# Editing a minibinder against a DUF952 protein

The target is a DUF952 domain-containing protein from a Paracoccaceae bacterium.

Target sequence: MRKLMIYKILRQNEWMDLKSRGSTSGAPIDVQDGYIHFSTASQVAETTEKYFKGLDDLFIAAVDDSKMGNGLIWESARNNQLFPHLYRNLKLTEIIWCKALKLRNGKHILPSKLT

Starting binder sequence: SEEEEMLERLRRRMMYLMMLARAIGEFPMLRELEMIRRMNLPPAILRIILRMMRRELRRKMRRMGIRYEYEDPYD

Predicted structure:
Amino acid sequence: MRKLMIYKILRQNEWMDLKSRGSTSGAPIDVQDGYIHFSTASQVAETTEKYFKGLDDLFIAAVDDSKMGNGLIWESARNNQLFPHLYRNLKLTEIIWCKALKLRNGKHILPSKLT
Amino acid sequence: SEEEEMLERLRRRMMYLMMLARAIGEFPMLRELEMIRRMNLPPAILRIILRMMRRELRRKMRRMGIRYEYEDPYD
């Protein structure tokens, strides 16, 4: 209820493509899974550690879940927690901000004010 | 429409599950997926069914020791 923001981890080429095209069908895994994967503030650190370890070309994009419409569905997954899944393309106009992630000592440094 | 986009993505998920089922020899599941494909179910119902089938397929793959080779999907 207090979490209005959800986050997408993007590779640099994926972010550049999204900016260029105005929308994206997602990363290769998103296309295979049939929905674009998002994380909450409390989930995103483990997501970077588990699936993006050591990559130095990551971006984190923030999106307001309340503006995504019926295509955004919260479904149980890792650790029986609900994760936000988008069953449509993500539009550039839906991204509130996007920032590069720094990699320090093998660990991604997340922005300090994720909500 | 959002419903049409959801159905398109669910069909891609179904095709991927069919490919995985075939690859690991899960022919009963492959047959069930083919039957479901032909039924043209509403997206909301199809989503639930495909989630259940994906969970079952993952359980079988886990028992077979299959992880990295099939892009262990982060949820």
């Amino acid at each position: 209820m207090r979490k209005l923001m959800i986050y997408k981890i993007l590779r640099q080429n994926e972010w550049m493509d999204l900016k260029s095209r105005g929308s994206t069908s997602g990363a290769p895994i998103d296309v295979q899974d049939g929905y674009i994967h998002f994380s909450t503030a409390s989930q995103v650190a483990e997501t970077t550690e588990k699936y993006f370890k050591g990559l130095d070309d990551l971006f984190i994009a923030a999106v307001d879940d309340s503006k995504m419409g019926n295509g955004l569905i919260w479904e149980s997954a890792r650790n029986n927690q609900l994760f936000p899944h988008l069953y449509r393309n993500l539009k550039l106009t839906e991204i509130i901000w996007c920032k590069a992630l720094k990699l320090r000592n093998g660990k991604h440094i997340l922005p300090s004010k994720l909500t | 429409s959002e419903e049409e986009e959801m159905l398109e993505r669910l069909r891609r998920r179904m095709m991927y599950l069919m490919m995985l089922a075939r690859a690991i020899g899960e022919f009963p599941m492959l047959r069930e997926l083919e039957m479901i494909r032909r039924m043209n179910l509403p997206p909301a119902i199809l989503r639930i069914i495909l989630r259940m089938m994906r969970r079952e397929l993952r359980r079988k793959m886990r028992r077979m020791g299959i992880r990295y080779e099939y892009e262990d999907p982060y949820d």

All structures and binding outcomes here are computed predictions rather than measurements.

## The helix contacts around target Asn70 and Glu75

The first mutant carries E2K, in helix 1 of the binder, where Glu2 hydrogen-bonds to the backbone of target Asn70. Against the baseline (the best design so far, here the starting one), the predicted effect is strongly negative. The model cannot place the mutant reliably. Target Arg88 lies nearby, so reversing the charge may turn attraction into repulsion.

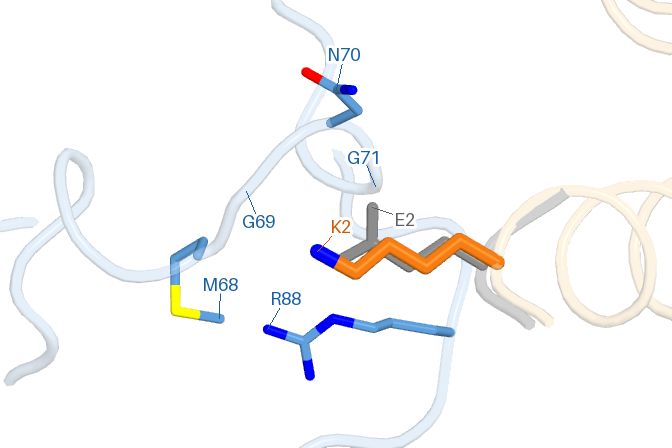
E2K near target Asn70 and Arg88, with the old side chain gray, the new one orange and target residues blue. Only one of the repeated predictions is pictured each time, with dashes for its possible hydrogen bonds; the discussion ignores those that don't recur across predictions.

R47Y changes a helix 3 arginine that forms a salt bridge with target Glu75 and lies against Ile73, Glu75 and Tyr87. This too has a strongly negative predicted effect, and no trustworthy binding mode emerges. Tyrosine offers packing surface but no positive charge, which probably matters beside Glu75.

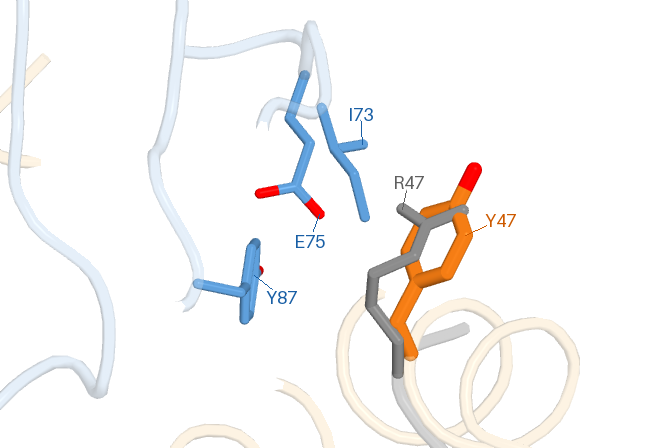
R47Y with target Ile73, Glu75 and Tyr87.

## The binder's tail

D72E lengthens an acidic residue in the C-terminal loop, where Asp72 only grazes target Tyr51. The predicted effect is neutral, so the baseline stands. Glutamate brushes target Lys50 as well, but both contacts seem too glancing to matter.

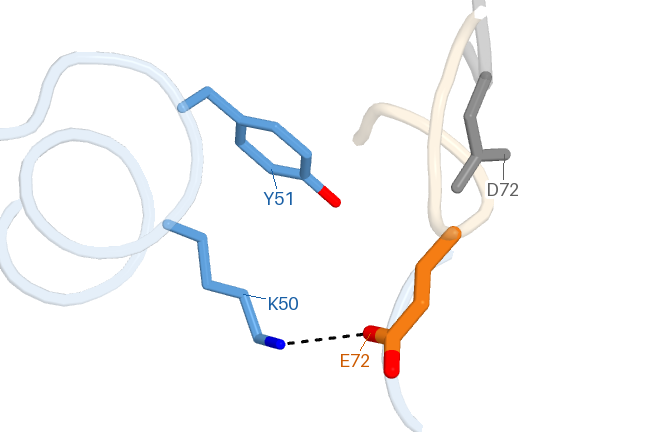
D72E by target Lys50 and Tyr51, with the old binder overlaid on the new pose.

D75Y replaces the binder's last residue, which rests on target Phe83 and hydrogen-bonds through its backbone to His85. Here the predicted effect is positive, and the mutant becomes the baseline. Tyr75 keeps both contacts, packs against target His37, Thr47 and Tyr51, and adds backbone hydrogen bonds to Tyr35 and His37. Binder Pro73 and Tyr74 also gain contacts, though binder Arg54 loses its bond to target Tyr35. A ring probably fills this aromatic pocket better than a short, charged side chain, anchoring the tail.

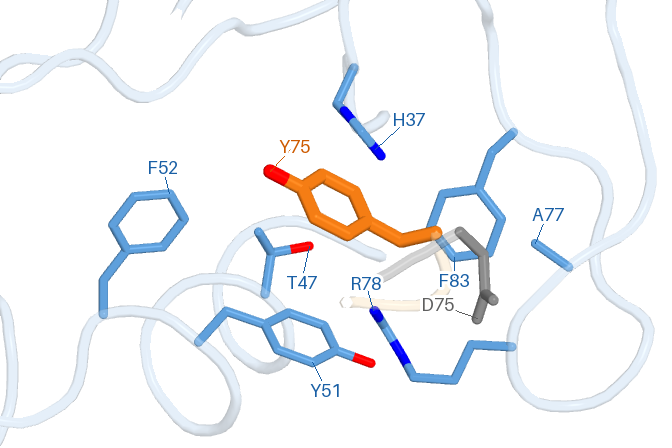
D75Y among target His37, Thr47, Tyr51 and Phe83.

## The faces of helices 1 and 3

R51Y removes a helix 3 arginine that pairs with target Glu75 and hydrogen-bonds to Ser76. The predicted effect is positive, so the edit is carried forward. The binder's new Tyr51 simply leans on target Ser76, while binder Arg54 recovers its bond to target Tyr35. These contacts do not fully explain the gain, but this salt bridge appears dispensable, perhaps because binder Arg47 already pairs with the same glutamate.

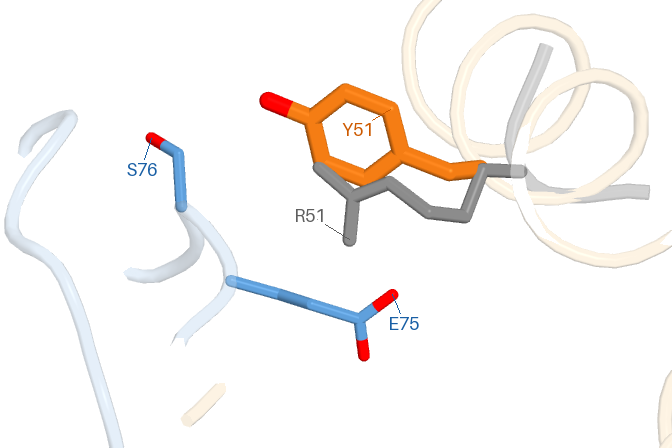
R51Y beside target Glu75 and Ser76.

L10I swaps a helix 1 leucine, which sits against target Tyr87, for its isomer. The predicted effect is strongly negative, and the leucine stays. Ile10 still reaches Tyr87, and binder Glu2 even gains contacts, but binder Glu5, Arg13 and Tyr75 each lose one. Isoleucine branches closer to the backbone and may shift how the helix sits, although the local contact does not explain so large a drop.

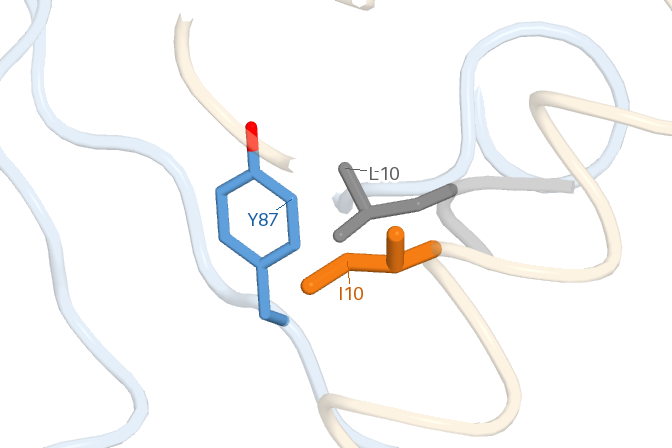
L10I against target Tyr87.

R47K keeps the charge of the arginine that bridges to target Glu75 and packs against Ile73 and Tyr87. Its predicted effect is strongly negative, leaving the binder without a dependable placement. Since both tyrosine and lysine fare badly, the site probably needs arginine's combination of charge, reach and a flat guanidinium group.

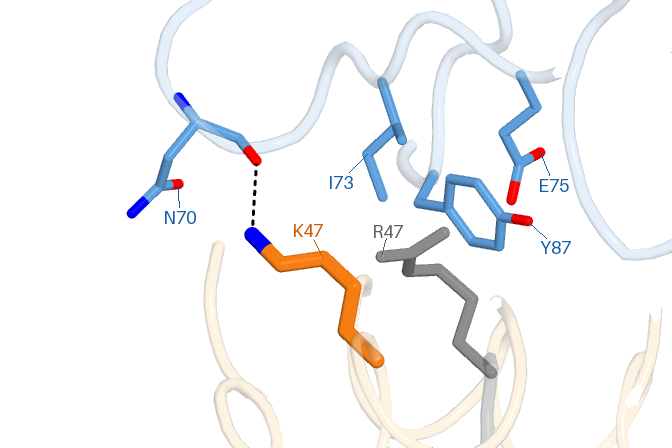
R47K with target Ile73, Glu75 and Tyr87.

The next mutant combines R13A and P73D. In helix 1, Arg13 packs against target Asp33, Tyr35 and Tyr87, hydrogen-bonds to Tyr87 and the Asp33 backbone, and pairs with Glu75. In the tail, Pro73 touches target Ile29 and Tyr51. Together the edits have a positive predicted effect, and both enter the baseline.

Ala13 only skims target Val31 through Gly34, and Asp73 has no lasting contact. However, binder Arg9 gains hydrogen bonds to the backbones of target Asp30 and Gly34, and binder Tyr51 gains one to the backbone of target Ser76, while binder Arg54, Tyr74 and Tyr75 each lose a contact. Less bulk at position 13 may let helix 1 settle closer, but neither edit can be credited alone.

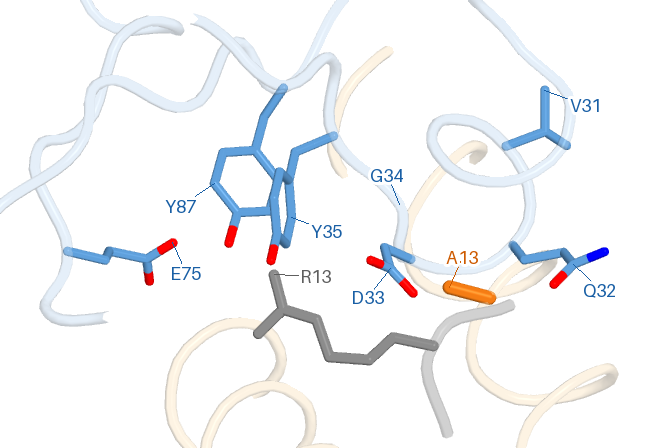
R13A near target Val31 through Tyr35, Glu75 and Tyr87.

R55K alters a helix 3 arginine that hydrogen-bonds to the backbone of target Ser76. The predicted effect is negligible, and the edit is not kept. Lysine makes the same bond, and binder Tyr70 picks up a contact with target Ile29. Either long, basic donor seems adequate here.

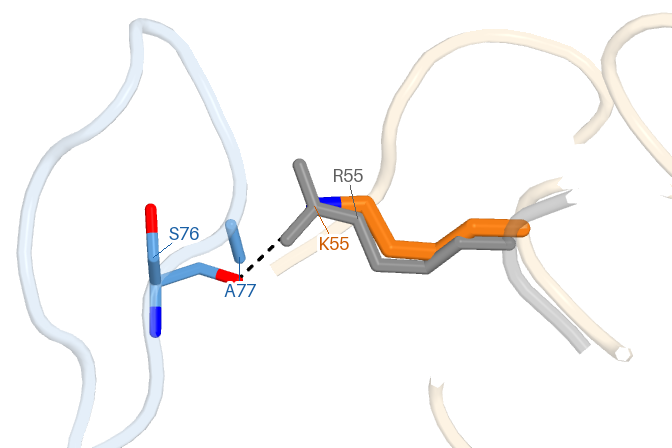
R55K beside target Ser76 and Ala77.

R54Y targets the neighboring arginine, which now lies against target Asp33, forming a salt bridge with its side chain and a hydrogen bond with its backbone. For this mutant the predicted effect is strongly negative. The model finds no convincing complex, plausibly because a neutral, rigid ring cannot reproduce that double grip.

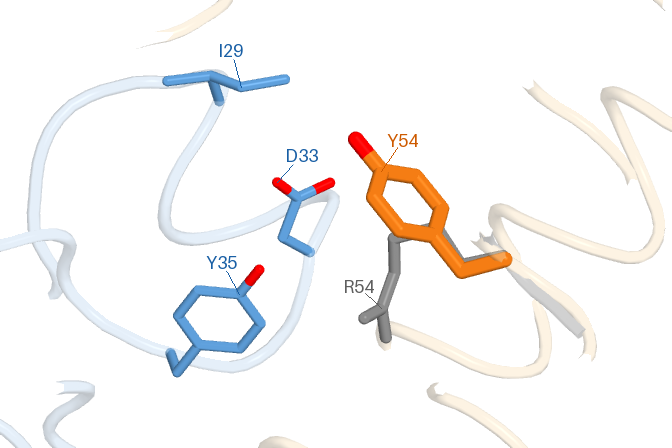
R54Y near target Ile29, Asp33 and Tyr35, with the mutant overlaid on the earlier pose.

## The tail and its neighboring helices

D73Y puts a ring in place of the tail's Asp73, which has no persistent target contact in this baseline. The predicted effect is strongly negative, so aspartate remains. Tyr73 does reach target Ile29 and Phe52, but binder Tyr74 loses its backbone bond to target Arg78, and binder Tyr75 comes away from target His37 and Phe38. The new packing seems to pull the tail out of a more valuable arrangement.

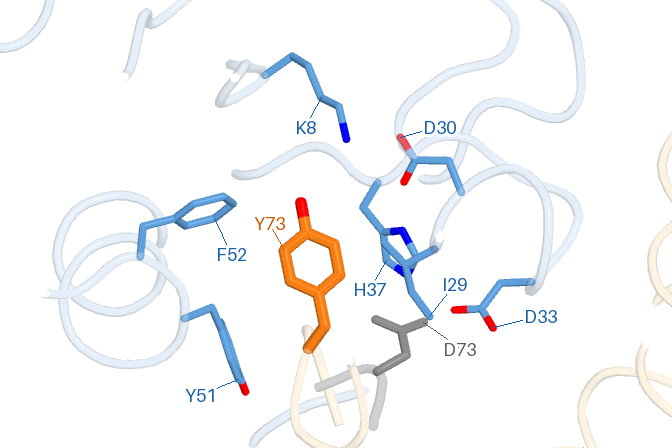
D73Y near target Ile29, His37, Tyr51 and Phe52.

M6W and R47Y are tested together. Met6, in helix 1, rests on target Tyr87, while Arg47 contacts Ile73 and Tyr87 and bridges to Glu75. The pair's predicted effect is strongly negative, with no reliable docking arrangement. R47Y alone does similar damage on the starting design, so this mutant says little about tryptophan at position 6.

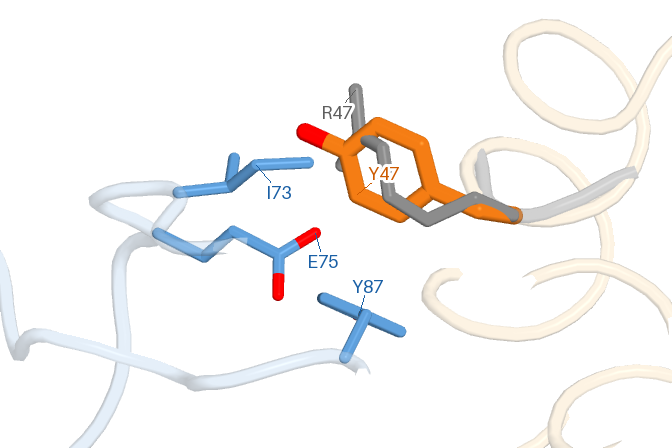
R47Y by target Ile73, Glu75 and Tyr87, with the mutant overlaid on the earlier pose.

M52A trims a helix 3 methionine that makes no sustained contact with the target. The predicted effect is positive, giving a new baseline. Ala52 stays clear of the target too, but the adjacent binder Tyr51 now packs against target Tyr35 and His85. The benefit is probably indirect: alanine favors helices, and its small size may let the neighboring ring settle.

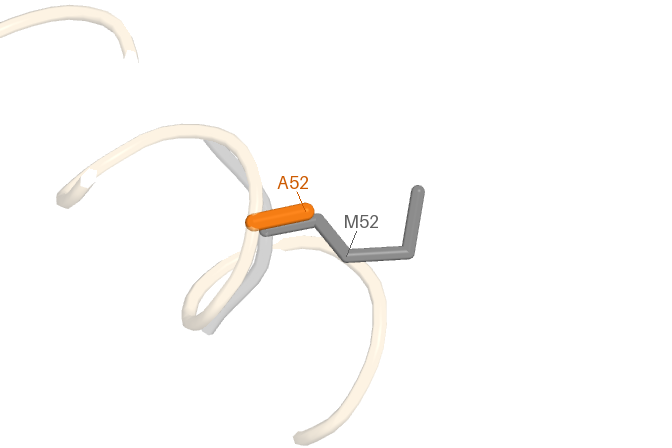
M52A, with no target residue close enough to be drawn.

E5D shortens a helix 1 glutamate that lies along target Arg88 and hydrogen-bonds to the Asn89 backbone. The predicted effect is roughly neutral, and the baseline is unchanged. Asp5 makes only faint contact with target Tyr87 and Arg88, and binder Glu2 loses its salt bridge to Arg88. These particular interactions apparently contribute little, so the harm from E2K may owe more to the added positive charge.

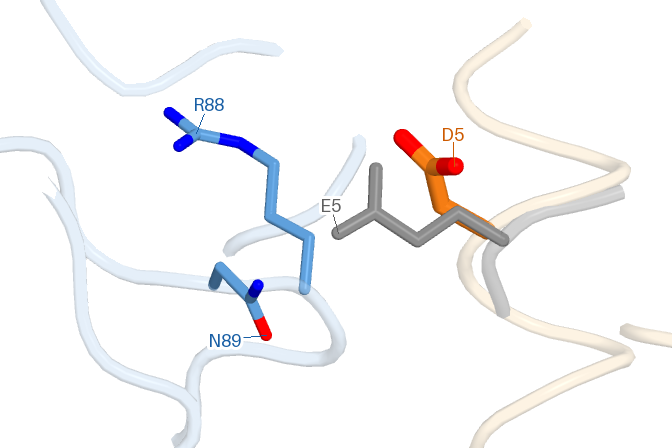
E5D beside target Arg88 and Asn89.

A13E introduces an acid where Ala13 lightly touches target Val31 through Gly34. A strongly negative predicted effect follows, and alanine is retained. Glu13 presses against target Asp33 and Gly34, and binder Arg54 loses its salt bridge to Asp33, although binder Tyr75 gains a backbone bond to target His37. Placing one carboxylate against another probably causes repulsion and disturbs the Arg54 pairing.

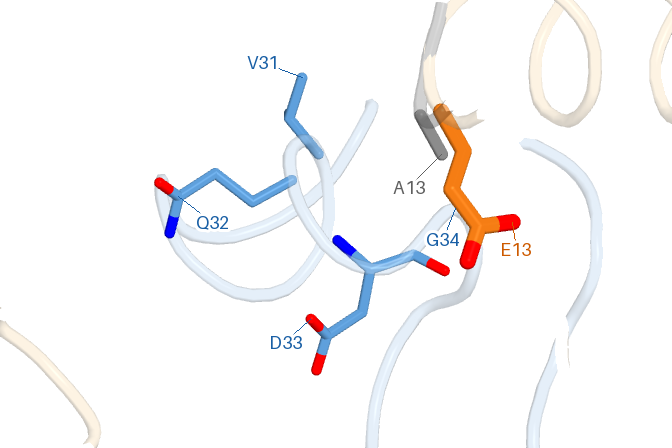
A13E against target Val31, Gln32, Asp33 and Gly34.

## Helices 2 and 3 and the surface near target Asp33

M29L changes a helix 2 methionine with no regular target contact. The predicted effect is neutral, so it is not adopted. Leucine also stays off the target, and the only addition is binder Ala13 touching target Asp33. One hydrophobic residue seems to serve as well as the other away from the interface.

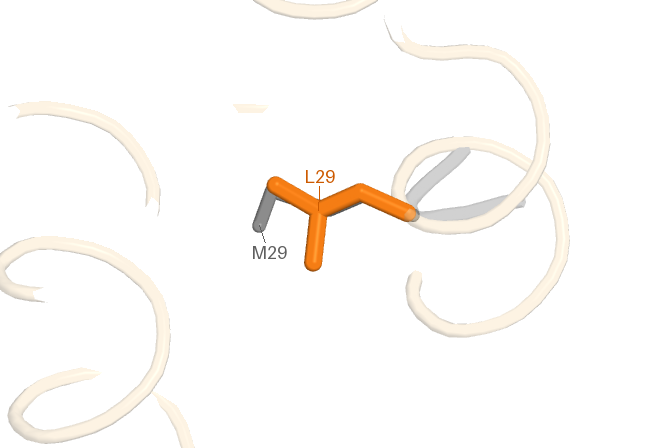
M29L, with no target residue near enough to show.

Another mutant pairs Y51Q with D73N. Binder Tyr51 packs against target Tyr35, Glu75 and His85 and hydrogen-bonds to the Ser76 backbone. In the current baseline, binder Asp73 lies against target Arg78 and shares a backbone hydrogen bond with it. The combined predicted effect is negative, and neither edit is kept.

Gln51 hydrogen-bonds to target Glu75 and Tyr87 but gives up the packing on Tyr35 and His85. Asn73 leaves Arg78 and merely brushes target Tyr51. Elsewhere, binder Arg9 loses its bond to target Asp30, while binder Arg47 and Tyr75 each gain a contact. Losing the ring, the acid beside Arg78, or both could be responsible.

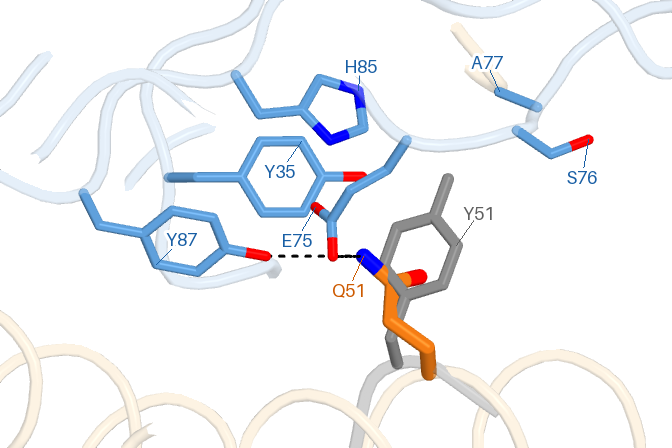
Y51Q among target Tyr35, Glu75, Ser76, His85 and Tyr87.

R58K replaces a helix 3 arginine that forms a salt bridge with target Asp33. The predicted effect is negligible, and the baseline holds. Lysine forms the same bridge, so arginine's shape seems unimportant here.

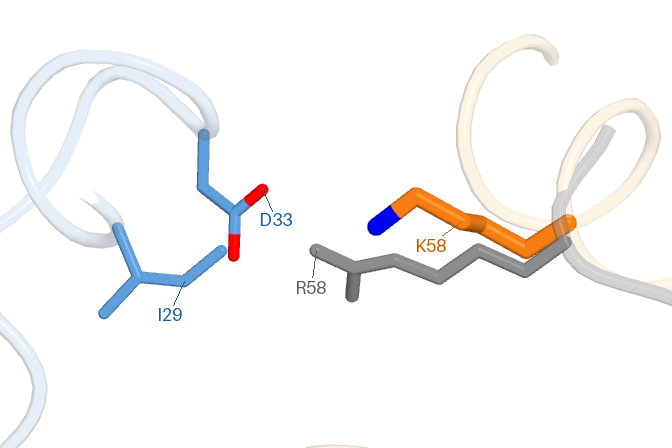
R58K near target Ile29 and Asp33.

R58Y removes the charge from that same partner of target Asp33. Again the predicted effect is neutral, and Arg58 stays. Tyrosine hydrogen-bonds to Asp33 and packs against it. Unlike position 54, this position appears to accept various long hydrogen-bond donors, charged or not.

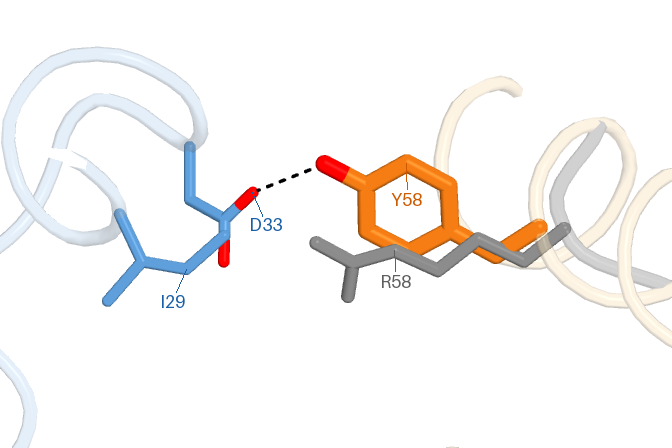
R58Y near target Ile29 and Asp33.

## What this target wants from a binder

The best design carries R13A, R51Y, M52A, P73D and D75Y. It is predicted to bind far better than the starting design, with a confidently modelled interface.

Final binder sequence: SEEEEMLERLRRAMMYLMMLARAIGEFPMLRELEMIRRMNLPPAILRIILYAMRRELRRKMRRMGIRYEYEDDYY

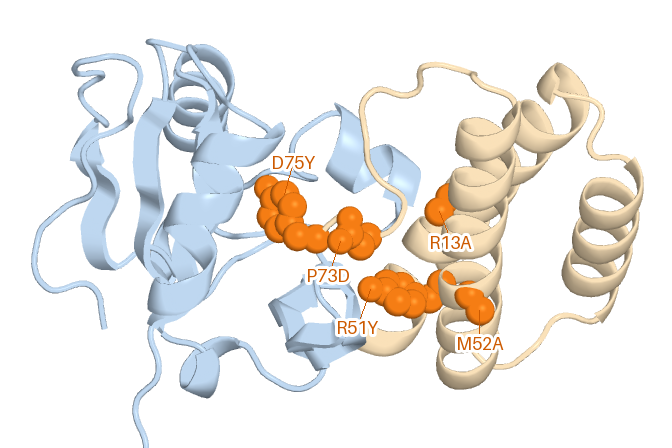
The whole final complex, with the target pale blue, the binder pale orange and side chains that differ from the start as orange spheres.

On helix 1, the predictions favor binder Leu10 against target Tyr87, an acid at position 2 near target Arg88, and a small residue at position 13, although alanine's advantage over arginine is seen only alongside P73D. Binder Arg9 supplies several hydrogen bonds but is never edited.

On helix 3, they favor binder Arg47 facing target Glu75 and binder Arg54 facing target Asp33. Binder position 51 suits a tyrosine against target Tyr35 and His85, with a small alanine beside it at 52. In the tail, binder Tyr75 fills the pocket lined by target His37, Phe38, Thr47, Tyr51 and Phe83, while binder Asp73 and Tyr74 hold the backbone of target Arg78.

Binder positions 5, 29, 55, 58 and 72 tolerate the substitutions tried. The predictions argue against lysine at 2, isoleucine at 10, glutamate at 13, lysine or tyrosine at 47, and tyrosine at 54 or 73. They favor aromatic rings at particular sites, where these neither replace a key arginine nor displace the tail.